The target is a PepSY domain-containing protein from Stappiaceae.

Target sequence: MTHSKTCRSVQTGLLASSILIGTGAVAIAQIQTGDTVGTSVSQIAHKLETSGYDIREIEVKNNRIEVDVLLDGTKLEIKVDPRSGEVIRVEID

Starting nanobody, numbered sequentially along the chain: QVQLQESGGGLVQAGGSLRLSCAASGSISSKNSTTWYRQAPGKQREWVATMLKSGRLYYASSVEGRFTLSRDNAKNTVYLQMNSLKPEDTAVYYCNLYLEGEEYWGQGTQVTVSS

All structures and outcomes here are computed, and none has been confirmed by experiment.

## Variant 1: L52E/S54V

The L52E/S54V variant's predicted affinity is far lower than the starting design's. In CDR2, L52 rests against target E49 and I55, while S54 only grazes E49. The variant cannot be placed reliably on the target. Putting a carboxylate beside E49 is a plausible cause, though neither change is tested alone.

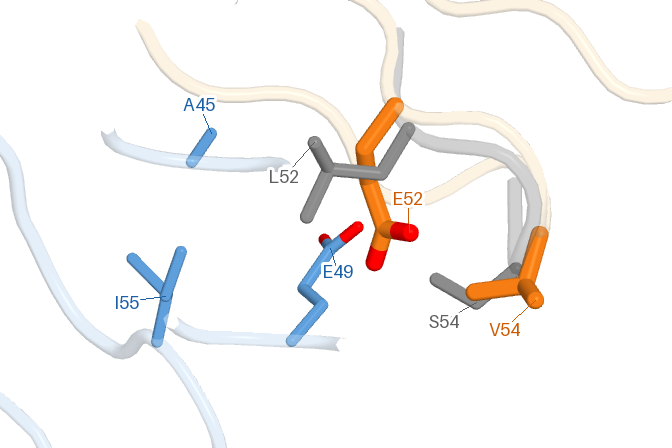
L52E/S54V near target A45, E49 and I55, with old side chains gray, new ones orange and target residues blue. The close-ups each come from a single predicted structure, whose polar contacts are dashed; some don't hold up in repeat predictions, and the text doesn't count them.

## Variant 2: S33I/Y98F

Following S33I/Y98F, the modelled complex is much more stable, and this becomes the working design. In CDR1, S33 has no steady contact, whereas I33 lies against A45 and H46 of the target helix. In CDR3, F98 keeps the tyrosine's contacts with target S42, Q43 and H46, and framework Y37 gains a hydrogen bond to target S40. Extra nonpolar cover on the helix may explain the gain, but the changes share the credit.

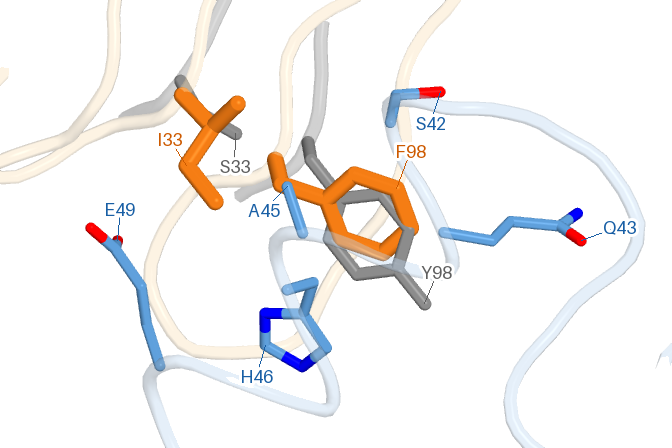
S33I/Y98F beside target S42, Q43, A45, H46 and E49.

## Variant 3: R56K

The binder bearing R56K is predicted to perform like the working design, which stays. The binder's R56, in CDR2, hydrogen-bonds to the backbone of target I55 but sits near the target's own R56, a like charge. Lysine keeps that bond and forms a salt bridge with target D54, yet the tidier charge pairing brings no clear benefit.

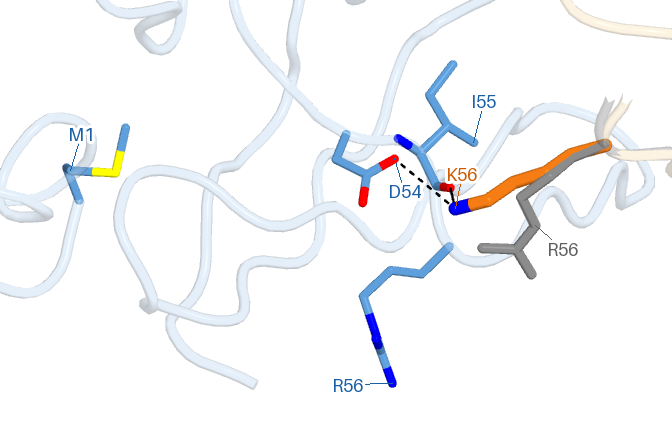
R56K with target D54, I55 and R56.

## Variant 4: L52R/R56K

With L52R/R56K, the result is a much looser predicted binder than the working design, with no dependable docking. Since R56K alone is neutral, suspicion falls on L52R. Arginine could in principle pair with target E49, but both charges have now fared badly here, suggesting that leucine's nonpolar contact with target I55 matters more.

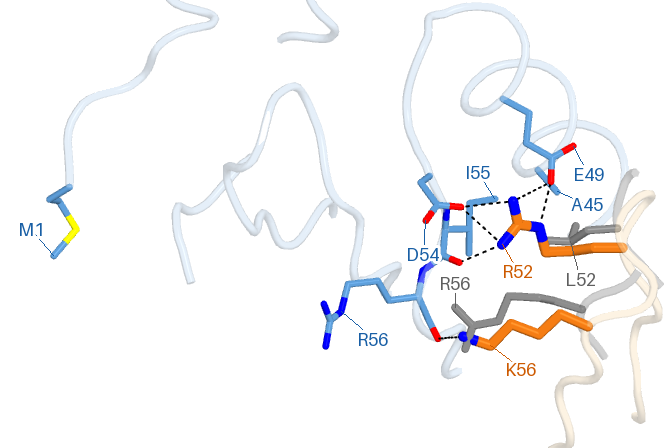
L52R/R56K near target E49, D54, I55 and R56.

## Variant 5: R56T/N96S

Under R56T/N96S, predicted affinity falls sharply, and the binding position becomes uncertain. In the working design, R56 bonds to the target's I55 backbone and N96, in CDR3, bonds to target S42. Both replacements are shorter and may fall short of these partners.

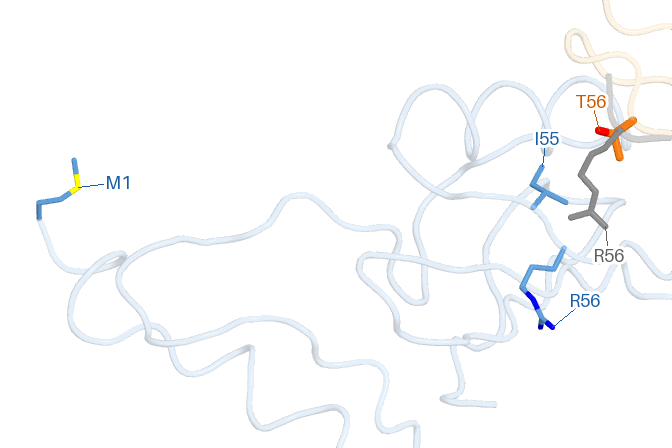
R56T near target I55 and R56.

## Variant 6: R56K/G101F

The R56K/G101F variant's computed affinity is about the same as the working design's, so it is not kept. K56 again pairs with target D54. In CDR3, G101 only brushes target H46, and F101 finds no lasting partner, so its ring apparently adds little. New backbone hydrogen bonds, from binder K53 to target E49 and binder E100 to target H46, bring no net gain.

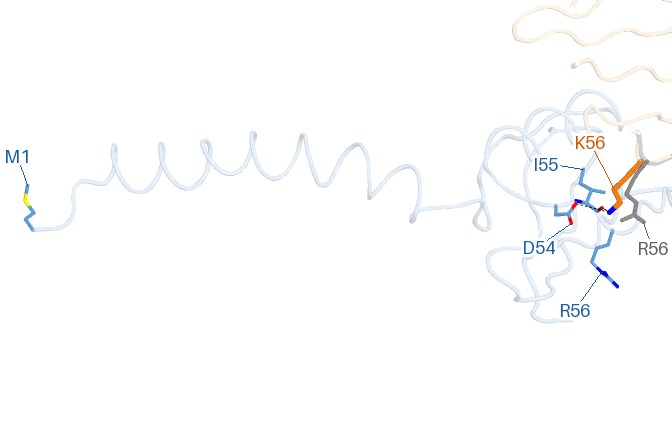
R56K alongside target D54, I55 and R56.

## Variant 7: Y58T/N96R

Following Y58T/N96R, the modelled complex is far less stable and has no well-defined arrangement. Y58, in CDR2, lies along the target strand from I55 to I58 and hydrogen-bonds to the I55 backbone. Threonine offers much less surface, while arginine may be too long for N96's place beside target S42. Either could be responsible.

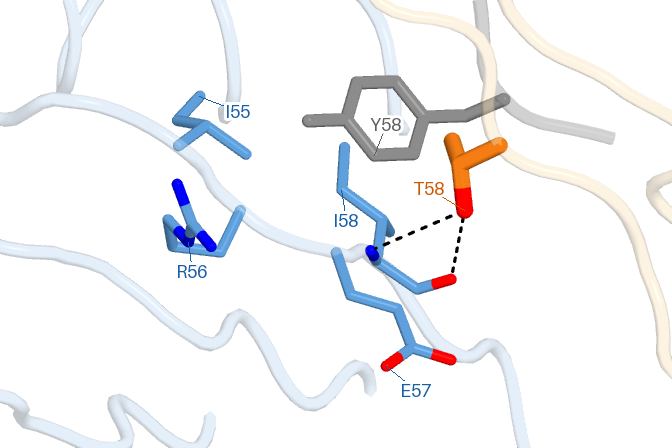
Y58T by target I55, R56, E57 and I58.

## Variant 8: Y58W/F98S

The binder bearing Y58W/F98S is predicted to underperform the working design badly, and its placement is unreliable. Serine removes the ring that covers target S42, Q43 and H46, and tryptophan may fit the strand poorly. This pairing cannot tell us whether W58 alone would be tolerated.

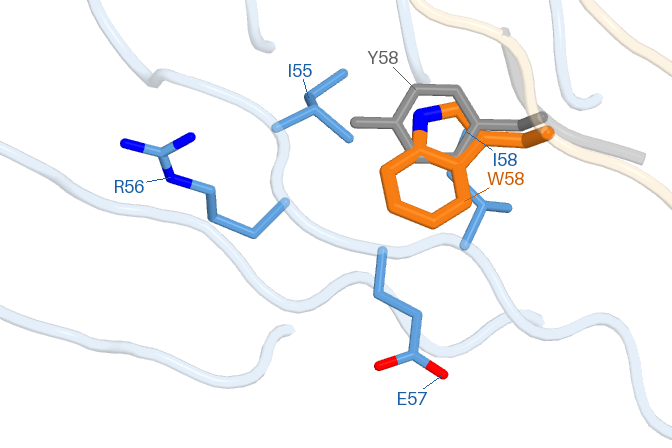
Y58W by target I55, R56, E57 and I58.

## Variant 9: R56W/E103S

R56W/E103S yields a much looser predicted binder, without a convincing bound structure. E103, in CDR3, is by now only in light contact with target S42 and Q43. The likelier cost is therefore at binder position 56, where a rigid ring replaces the flexible chain reaching the target's I55 backbone, though this is not isolated.

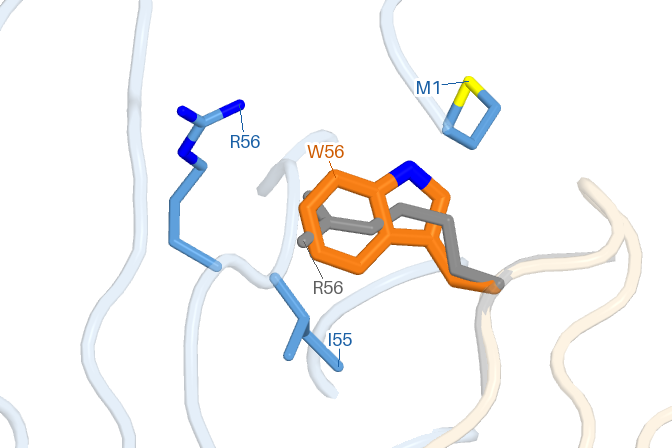
R56W, laid onto the earlier design's pose, near target I55 and R56.

## Variant 10: I33V

Under I33V, predicted affinity drops steeply. I33 sits snugly against target A45 and H46, whereas valine, one carbon smaller, only skims S42, H46 and E49. Binder K53 gains contact with target E49, but this does not compensate. This single change suggests that position 33 needs enough nonpolar reach to meet the helix.

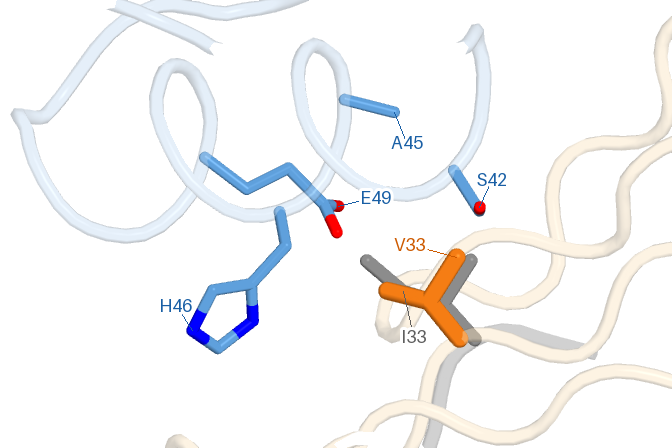
I33V facing target S42, A45, H46 and E49.

## Variant 11: N96R/E103T

The N96R/E103T variant's predicted affinity is far below the working design's, and no trustworthy complex emerges. The changes replace N96, which bonds to target S42, and the lightly engaged E103. Every replacement of N96 has accompanied a large loss, hinting that asparagine's length suits this site, but each came with a second change.

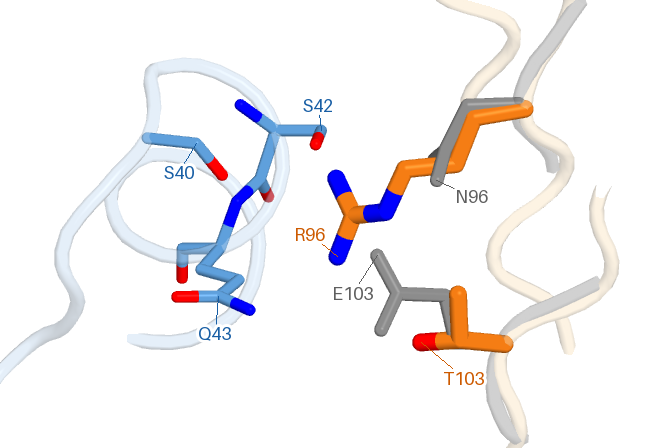
N96R/E103T, laid onto the earlier design's pose, near target S40, S42 and Q43.

## Variant 12: L57S

Following L57S, the modelled complex is more stable, and this becomes the working design. Neither leucine nor serine at this CDR2 position makes steady contact with the target, so the contacts do not explain the gain.

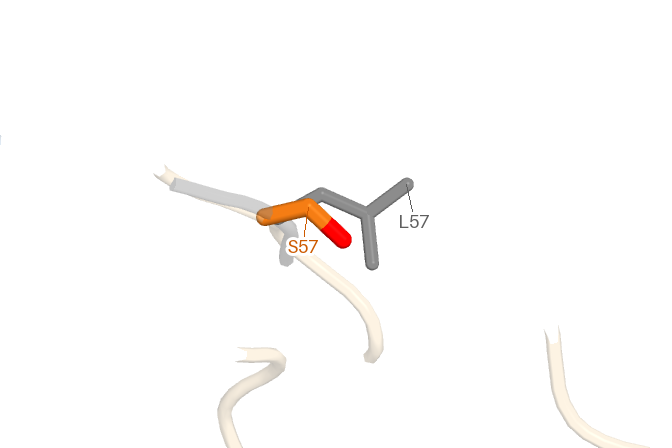
L57S, with no target residue close enough to be drawn.

## Variant 13: L52F/G101S

The binder bearing L52F/G101S is expected to fall far short of the working design and cannot be docked with confidence. Position 101 is peripheral and has tolerated phenylalanine, so L52F is the stronger suspect. The site against target E49 and I55 may need leucine's size and shape as well as its nonpolar character.

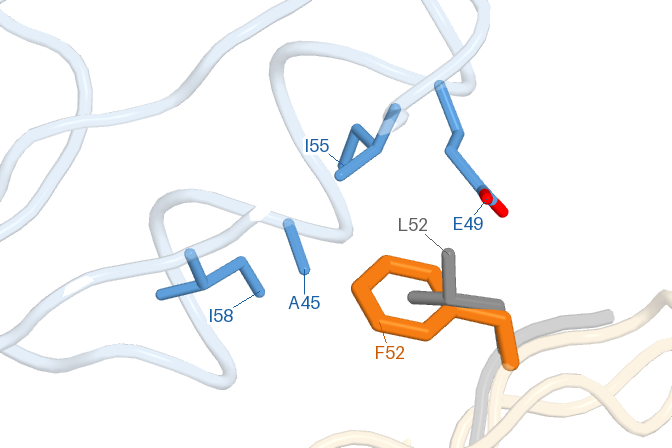
L52F near target A45, E49, I55 and I58.

## Variant 14: F98H

F98H gives a much looser predicted binder than the working design. Histidine still meets target S42 and H46 but loses phenylalanine's contact with Q43. A smaller, more polar ring seems to cover this stretch of helix less well.

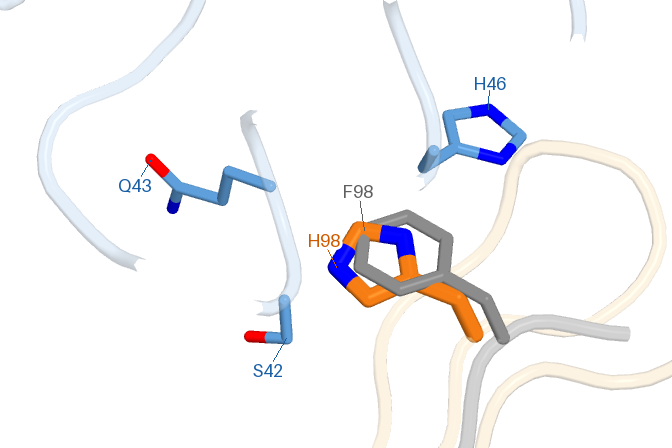
F98H against target S42, Q43 and H46.

## Variant 15: T50S/F98P

Under T50S/F98P, predicted affinity moves far downward, leaving the binder's position unresolved. Binder T50, in CDR2, makes only glancing contact with target V41. Proline removes the aromatic ring at 98 and constrains the CDR3 backbone, so it is the likelier cause, in keeping with the serine and histidine results.

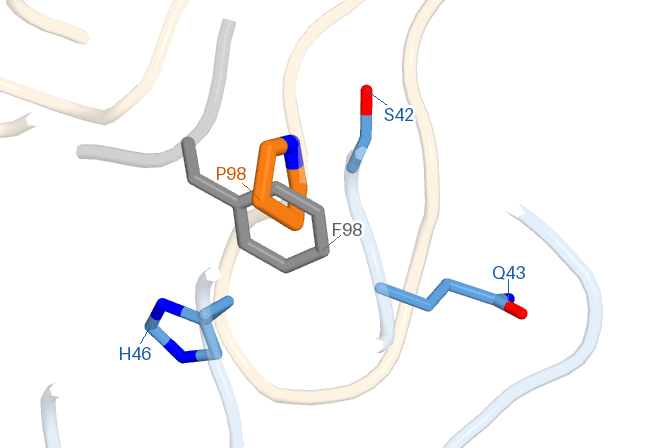
F98P near target S42, Q43 and H46.

## Variant 16: K53P/Y58F

The K53P/Y58F variant's predicted affinity is higher than the working design's, and both changes are kept. F58 gives up the tyrosine's hydrogen bonds to the backbone of target I55 and R56 but still lies along I55 to I58, suggesting that the ring matters more than the hydroxyl. P53, like the lysine, hardly meets target E49 and may stiffen CDR2. Binder I33 also gains contact with E49. The two changes' contributions cannot be separated.

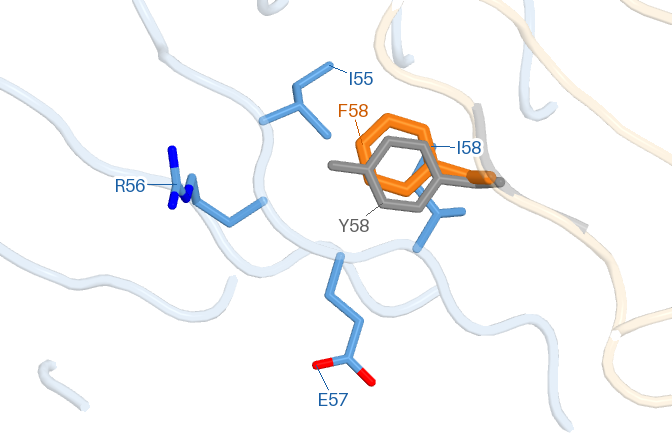
Y58F along target I55, R56, E57 and I58.

## What the target wants

The best design carries S33I/K53P/L57S/Y58F/Y98F. It has a confidently modelled interface and is predicted to bind far better than the start.

Final sequence: QVQLQESGGGLVQAGGSLRLSCAASGSISSKNITTWYRQAPGKQREWVATMLPSGRSFYASSVEGRFTLSRDNAKNTVYLQMNSLKPEDTAVYYCNLFLEGEEYWGQGTQVTVSS

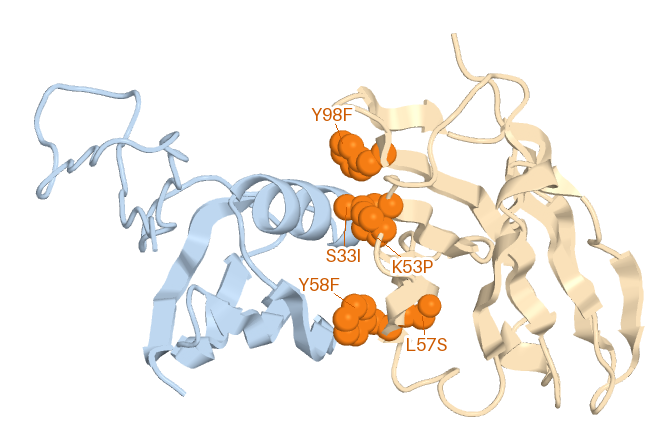
The final complex, with the target pale blue, the binder pale orange and side chains that differ from the start as orange spheres.

On the target helix, the predictions favor nonpolar cover: isoleucine at binder position 33 against A45, H46 and E49, and phenylalanine at 98 against S42, Q43 and H46. Binder Y37 and N96 hydrogen-bond to target S42, with T35 alongside, and framework W47 covers target V41, I58 and V60. Positions 35, 37 and 47 were never varied.

Toward the target strand, the predictions favor leucine at binder position 52, spanning target E49 and I55, and a phenyl ring at 58. Position 56 suits arginine or lysine, either of which can reach target D54 and the I55 backbone. Serine at 57 helps without direct contact, and proline at 53 is accommodated.

The clearest things to avoid are shortening I33 and putting histidine at 98. On the weaker evidence of paired changes, the predictions also disfavor charge or an aromatic ring at 52, threonine or tryptophan at 56 or 58, serine or proline at 98, and replacing N96.